# A minibinder against an RND transporter

The starting design is a helical minibinder of 94 residues. Its target comes from an alphaproteobacterial RND transporter and may be a single domain of that protein.

Target sequence: MKYLITLAFAMFTATAQAESHADAAAVEMSSGTITKVDSQWNRLTIDHGPLVNLDMEAMTMVFEVADPAMIEGLAEGQEIEFLADRVKGKLTVTEIAAE

Starting design: SERRKEIRKEVKNMVNGLKKILESGDKEAADRIRKIYEDNQDKSYEELFNKFANDKIVKKKVKEKGGVDLDELGKMLDPQGYDMFLYRLSLLDQ

Co-folded model of the target and the binder:
């Protein structure tokens, strides 16, 4: 049947090119799963992949959170992308992107 | 590395020693540990470690219960070692 040739790609040709220009300045984020949220001390425990910027292998570790607002809406088991750095000698989440 | 593995082991033993003190029924020693932890959350992880290591009672009991000399551990620690220390401490805070 000649109806098997589908032009379905035409239905979703809408271009979402606006997101790509941010990638030129982006630092590569790391991936992890939140295993604990500590709102008392503003900390996250994260089972994370490698942190290349810190030369840290994949492991589970505790992080400070630079801004308490970053913790809002986060939950145990949630997968995240994040950046970490040392701030005043403390391992600290400085950016977070949650799904 | 072998050095990193030794640091992990010693930090684990220290915090297990603290856990044993907290579970021992010695309320005064347990309260002392909790106060150090709570009062020094604004400090660097190194400063927090040193608050435990410079407390004569805690140092003695960690050696007895955890088998770790905190003066010697303090000489071994590096930035990632202090990160491991806080991670293991955070497990007790439950």
């Amino acid at each position: 049947m000649k109806y098997l040739i589908t032009l379905a790609f035409a239905m979703f040709t809408a271009t979402a090119q606006a997101e790509s220009h941010a990638d030129a300045a982006a630092v590569e984020m790391s991936s992890g799963t939140i295993t604990k949220v500590d709102s008392q001390w503003n900390r996250l425990t994260i089972d994370h992949g490698p942190l290349v910027n810190l030369d840290m292998e994949a492991m589970t570790m505790v992080f400070e959170v630079a801004d308490p607002a970053m913790i809002e809406g986060l939950a145990e088991g949630q997968e995240i992308e994040f950046l970490a750095d040392r701030v005043k000698g403390k391992l600290t989440v400085t950016e977070i992107a949650a799904e | 590395s072998e050095r990193r593995k030794e640091i992990r082991k010693e930090v684990k033993n220290m915090v297990n020693g603290l856990k044993k003190i907290l579970e021992s029924g010695d309320k005064e020693a347990a309260d002392r540990i909790r106060k150090i932890y709570e009062d020094n959350q604004d400090k660097s992880y190194e400063e927090l470690f040193n608050k435990f290591a410079n407390d004569k009672i805690v140092k003695k009991k960690v050696k007895e219960k955890g088998g770790v000399d905190l003066d010697e551990l303090g000489k071994m620690l590096d930035p990632q070692g202090y990160d491991m220390f806080l991670y293991r401490l955070s497990l007790l805070d439950q």

Binder helix 6 lies across the target's strands, near M61 and V62. A binder loop and the adjoining helix 3 meet target W41, R43, E64 and K90, while R8 of helix 1 pairs with target E57.

All structures and outcomes here come from prediction, with no experiment behind them. Each round applies substitutions to the binder and compares the result with the baseline, the best design so far.

## Round 1: Y45N

Y45, in helix 3, hydrogen-bonds to target E64 and rests against both E64 and K90. Replacing it with asparagine is predicted to be beneficial, and the variant becomes the baseline.

N45 gives up E64 but hydrogen-bonds to target K90 and, backbone to backbone, to G89. Binder S44 also settles against G89. The smaller side chain probably lets the two backbones approach.

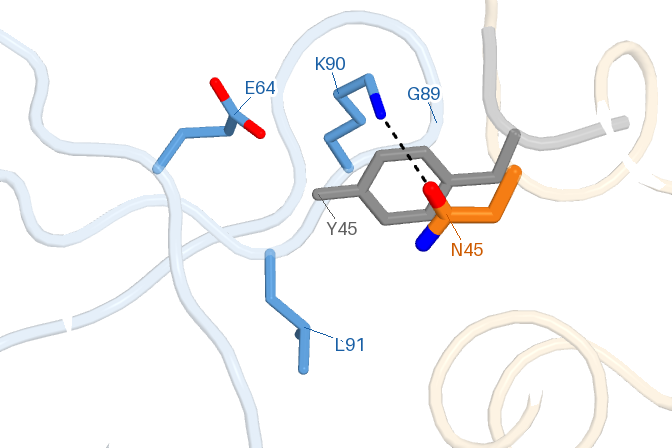
Y45N near target E64, G89 and K90, with the old side chain gray, the new one orange and target residues blue. Here and below, any dashes link polar atoms that lie close in one sampled model; the description keeps to bonds found in a majority of the models.

## Round 2: Y87V

Y87, in helix 6, lies against target T45, T60, M61 and V62. The predicted effect of valine is strongly negative, and the variant has no reliable placement on the target. A short, branched side chain probably cannot cover the strand surface that the ring spans.

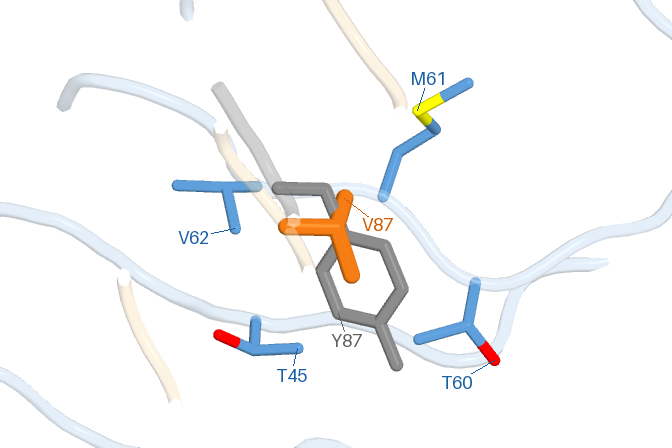
Y87V with target T45, T60, M61 and V62.

## Round 3: R4Q, K43Y, D83F and D93L

Binder R4 has no steady partner, and K43 makes a backbone hydrogen bond to target K90. D83 forms a salt bridge with target R86 and contacts M61 and L91; D93 hydrogen-bonds to target W41 near the like-charged D38.

The set comes out far behind in the prediction, with no dependable binding geometry. Losing the D83 salt bridge is a plausible cause, though the substitutions cannot be judged separately.

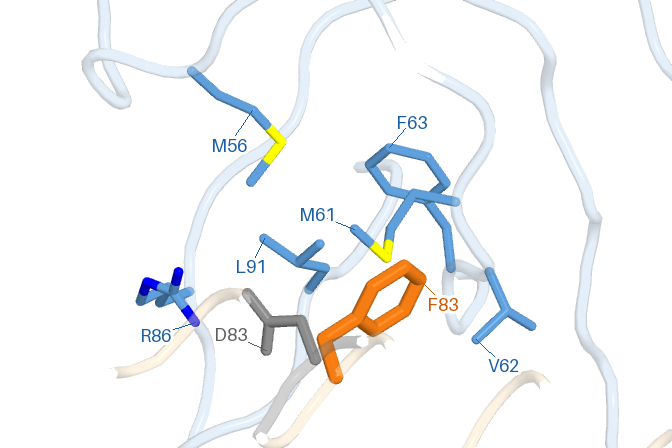
D83F, overlaid on the baseline's pose, with target M61, R86 and L91.

## Round 4: Y37F, Q41R, Q80R and D93S

Binder Y37 grazes target W41 and R43, while Q41 rests on W41 and hydrogen-bonds to R43. Q80 contacts target M56 and bonds to the D55 backbone, and D93 bonds to W41. Together the substitutions are computed to be highly unfavorable.

F37 now leans on target W41, R41 bonds to K90 through the backbone, and R80 gains a salt bridge with E57. However, the hydrogen bonds to target R43 and W41 disappear, as does packing against M56. Binder L86 leaves target R43, and Y87 leaves T45. The new contacts apparently fail to offset these losses.

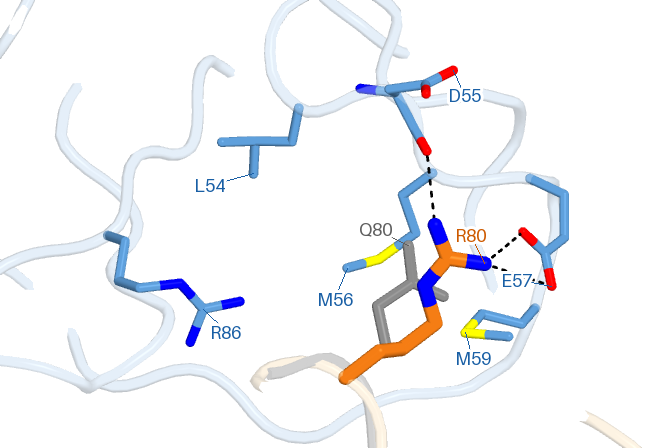
Q80R with target D55, M56 and E57.

## Round 5: R4M

R4, in helix 1, has no lasting contact with the target. Methionine is predicted to be neutral, and the baseline stays. M4 finds no partner either, and the salt bridge between binder R8 and target E57 lapses, suggesting that this pair contributes little.

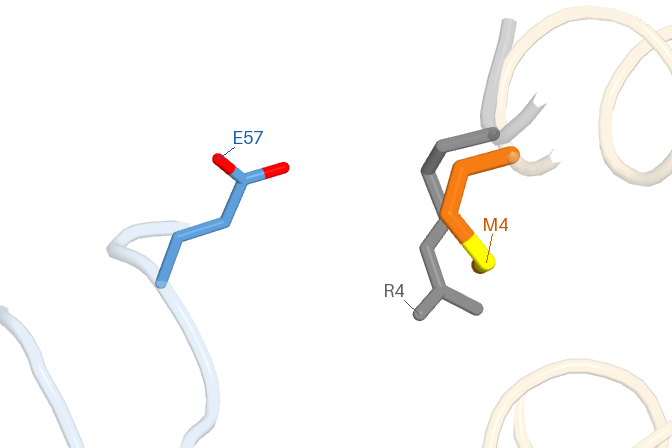
R4M with target E57.

## Round 6: N45F

Binder N45 hydrogen-bonds to target G89 and K90. Phenylalanine here is predicted to weaken binding greatly.

F45 only brushes target R43 and E64. Both hydrogen bonds vanish, along with the contact between binder S44 and G89, although binder M84 gains packing on target M61. As with the original tyrosine, a ring seems to hold the backbones apart.

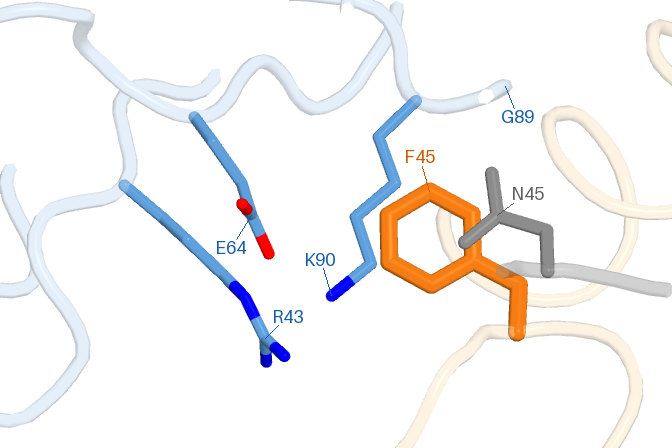
N45F with target R43, E64, G89 and K90.

## Round 7: D83W

Binder D83 pairs with target R86 while lying against M61 and L91. Tryptophan comes out far behind in the prediction.

The binder shifts to a different pose, with W83 against target M56, M59, M61 and L91. These hydrophobic neighbors suit an indole, but its bulk and the missing salt bridge probably cost more than the packing returns.

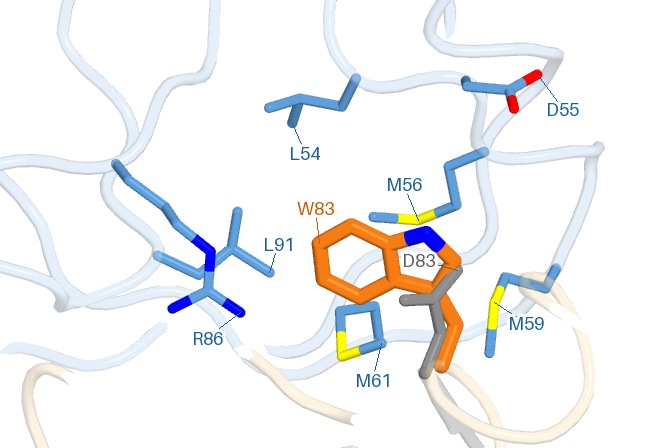
W83 of D83W near target M56, M59, M61 and L91, with the old binder overlaid on the new pose.

## Round 8: R4G

Binder R4, still without a steady partner, becomes glycine. The predicted effect is negative. G4 makes no lasting contact either, so the interface offers no explanation. Arginine and methionine both favor helices, whereas glycine may loosen helix 1.

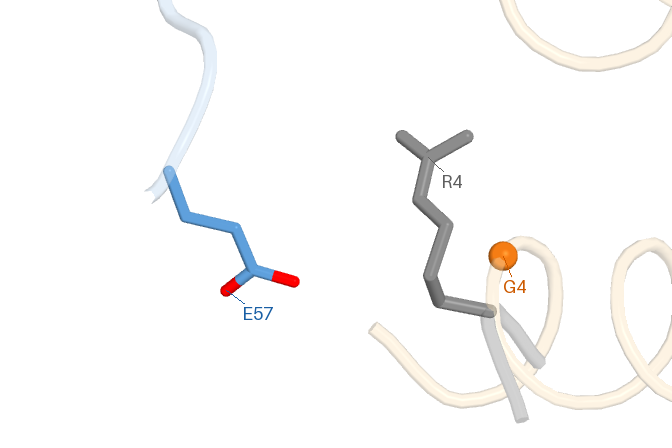
R4G with target E57.

## Round 9: N45P, N50K, Q80N and M84I

Binder N45 bonds to target G89 and K90, and N50 has no steady contact. Q80 engages target D55 and M56, while M84 skims M61. The combination is predicted to be strongly deleterious.

P45 rests on target K90 without the former hydrogen bonds, and K50 stays unpaired. N80 trades M56 for a hydrogen bond to target R86, and I84 contacts M59. Binder R4 gains a salt bridge with target D55, but L86 loses target R43 and Y87 loses V62. Proline, lacking a backbone NH, is one suspect among several.

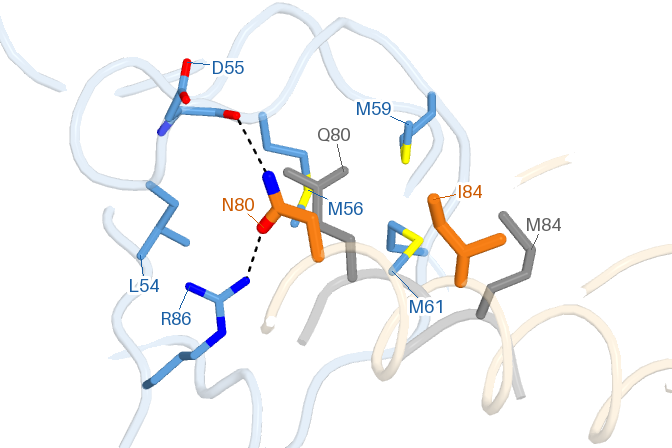
Q80N and M84I with target D55, M56, M59, M61 and R86.

## Round 10: K43E, S44Q, Q80F and Y87I

Binder K43 and S44 meet target K90 and G89, respectively. Q80 engages target D55 and M56, and Y87 covers T45 and T60 through V62.

The predicted effect is severely negative, and no trustworthy complex emerges. Isoleucine at 87 resembles the earlier valine, but the accompanying substitutions may also contribute.

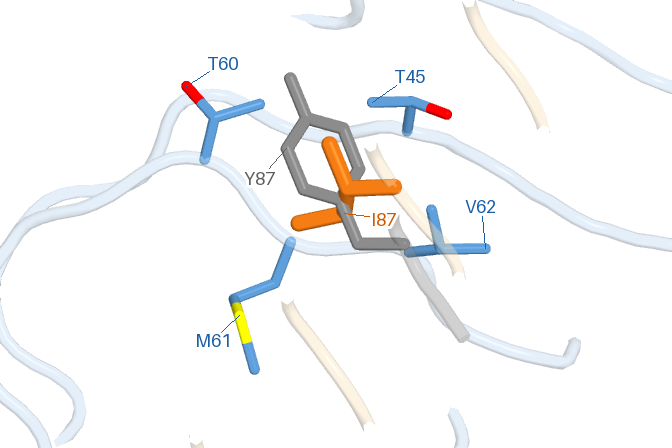
Y87I with target T45, T60, M61 and V62.

## Round 11: D83N

The carboxylate of binder D83 pairs with target R86, beside M61 and L91. Asparagine is computed to be highly unfavorable, leaving the binder's position uncertain. Because the amide keeps nearly the same size and shape, the result points to the negative charge as the important feature.

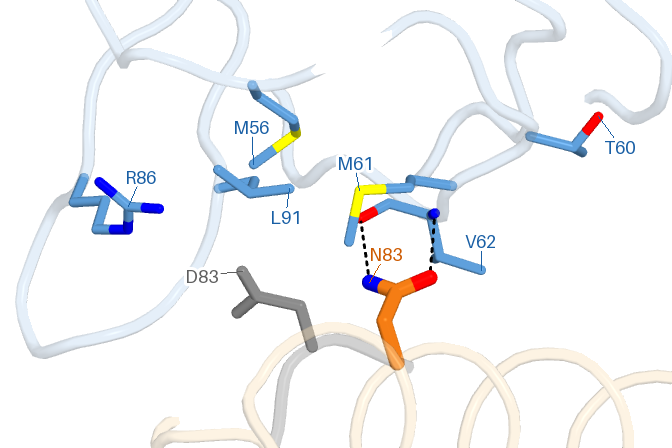
D83N with target M61, R86 and L91.

## Round 12: Q80N

Binder Q80 hydrogen-bonds to the target's D55 backbone and lies against M56. Asparagine, now tried alone, is predicted to weaken binding. N80 makes only glancing contact with target D55, M56 and R86. Being one methylene shorter, it probably struggles to bond to the loop and pack against it at once.

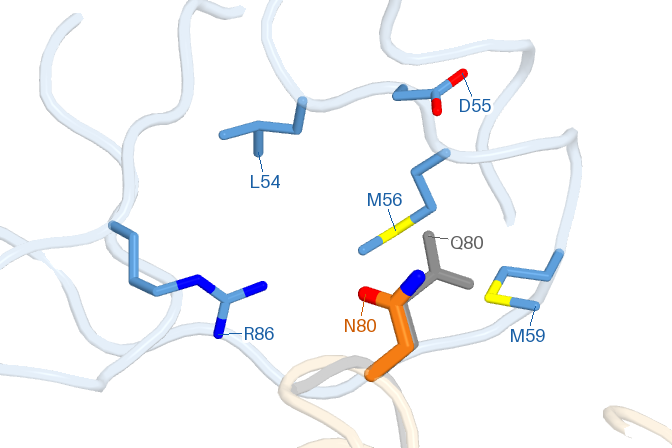
Q80N with target D55, M56 and R86.

## Round 13: P79E, L86R, Y87W and Q94R

Binder P79 and Q94 lightly touch target R86 and K36, respectively. L86 rests on target R43 and V62, and Y87 on the neighboring strand surface.

This variant falls far behind in the prediction and cannot be placed with confidence. Arginine at 86 could repel target R43, and tryptophan may be too large at 87, but neither is tested alone.

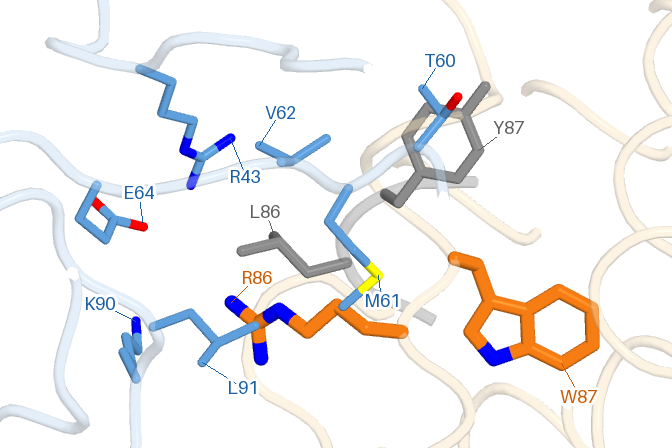
Y87W and L86R with target R43, T60, M61 and V62.

## Round 14: Y87K

Binder Y87 spans target T45, T60, M61 and V62. Lysine is predicted to be strongly deleterious, and no convincing arrangement is found. It has length but no flat face, and would bring a charge onto an uncharged patch. Taken with valine, this suggests that the tyrosine ring's shape matters.

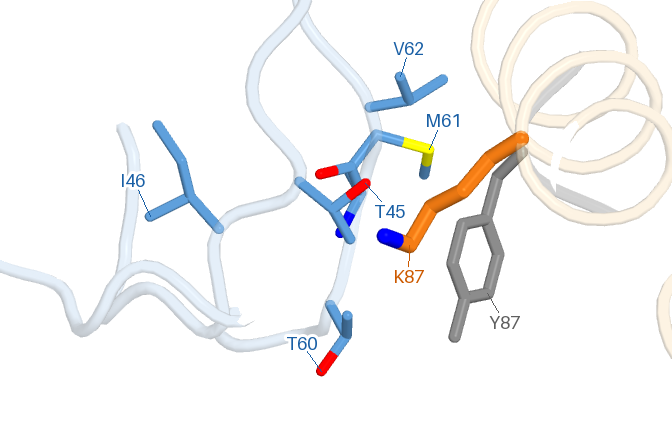
Y87K, overlaid on the baseline's pose, with target T45, T60, M61 and V62.

## Round 15: S90P

Binder S90, in helix 6, makes only faint contact with target K36 and V62. The predicted effect of proline is sharply negative, with no well-defined docking. Little direct contact is at stake, so proline more likely distorts the helix that carries D83 and Y87.

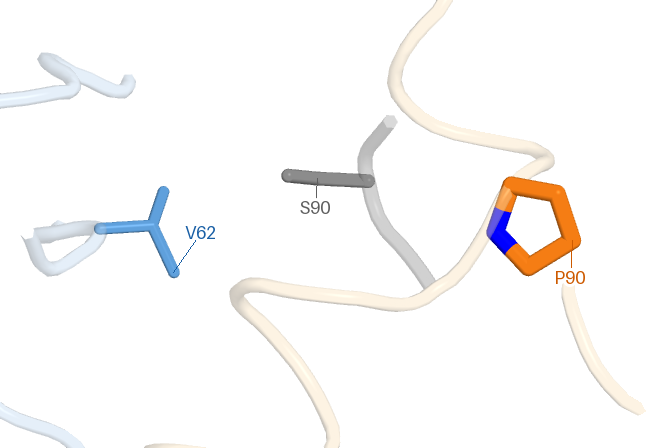
S90P, overlaid on the baseline's pose, with target V62.

## Round 16: R8K, E38S, K43N and D83N

Binder R8 and D83 form salt bridges with target E57 and R86, respectively. E38 grazes target W41, and K43 makes its backbone bond to K90.

The set is computed to be very unfavorable and yields no credible complex. D83N behaves this way alone, so the result says little about the other substitutions.

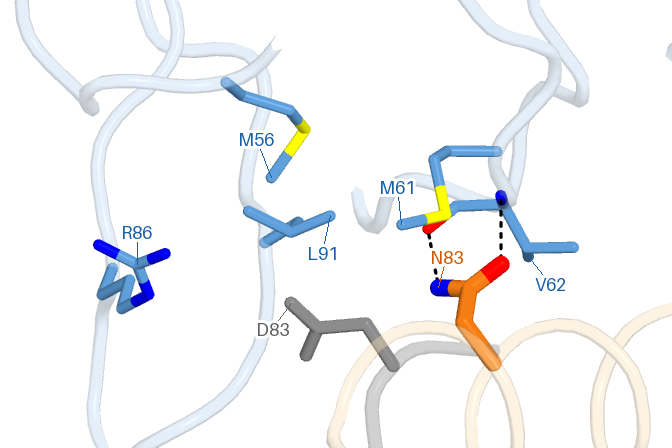
D83N with target M56, M61, R86 and L91.

## Round 17: M84Q

Binder M84, in helix 6, only skims target M61. Glutamine comes out ahead in the prediction and joins the baseline.

Q84 packs against M61, and binder Q41 gains a backbone hydrogen bond to target K90. Glutamine may suit a partly exposed position, offering its methylenes to the target and its amide to water.

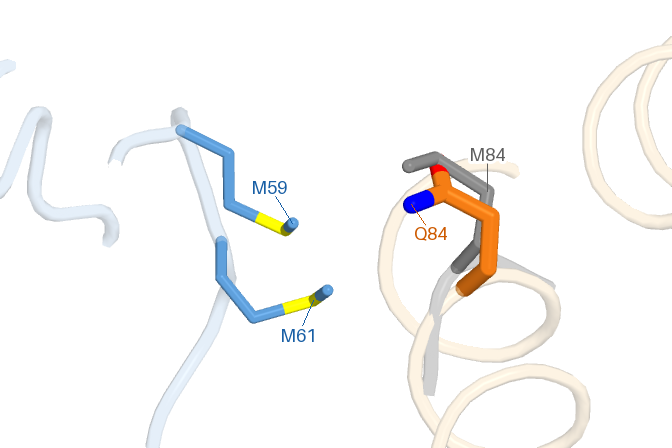
M84Q with target M59 and M61.

## Round 18: D42N, K65E, L86F and S90T

Binder D42 brushes target K90, and K65 has no steady contact. L86 rests on target R43 and V62, while S90 lightly touches K36 and V62. The substitutions together are predicted to strengthen binding, and all are kept.

F86 retains target R43 and V62 and also reaches K90, to which binder N45 gains further hydrogen bonding. N42 and T90 make only light contacts, and E65 has no steady partner. Broader packing by the ring is a plausible reason, but no variant isolates it.

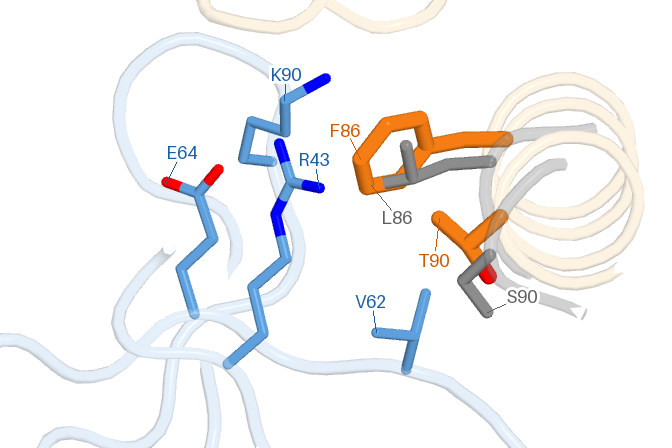
L86F and S90T with target R43, V62 and K90.

## The resulting design

The best design overall carries D42N, Y45N, K65E, M84Q, L86F and S90T. It comes out far ahead of the start in the prediction, with a confidently modelled interface.

Final design: SERRKEIRKEVKNMVNGLKKILESGDKEAADRIRKIYEDNQNKSNEELFNKFANDKIVKKKVKEEGGVDLDELGKMLDPQGYDQFFYRLTLLDQ

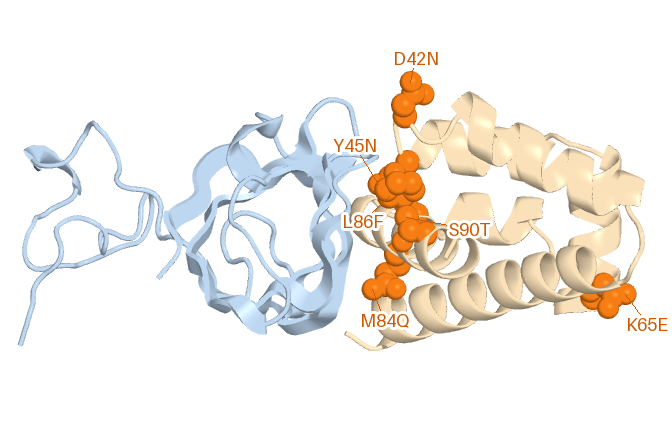
The final complex, with the target pale blue, the binder pale orange and side chains that differ from the start as orange spheres.

## What this target wants from a binder

The predictions favor an interface built around binder helix 6, with aspartate at 83 to pair with target R86 and tyrosine at 87 to cover target T60, M61 and V62. Glutamine is favored at 80, where it reaches the target's L54–M56 loop, and at 84, against M61. Phenylalanine fits at 86, over target R43, V62 and K90, though its support comes only from a combined change.

At the second patch, the predictions favor a small polar side chain at binder position 45, with asparagine allowing close hydrogen bonding to target G89 and K90 alongside binder residues 41 to 44. Helix 1 forms salt bridges with target D55 and E57 in the final model, but these appear secondary.

The predictions argue against removing the charge or adding bulk at binder position 83, replacing the ring at 87 with an aliphatic side chain, shortening 80, or placing a ring at 45. They also disfavor helix-disrupting residues, such as glycine at 4 and proline at 90, even where the side chain has little contact with the target.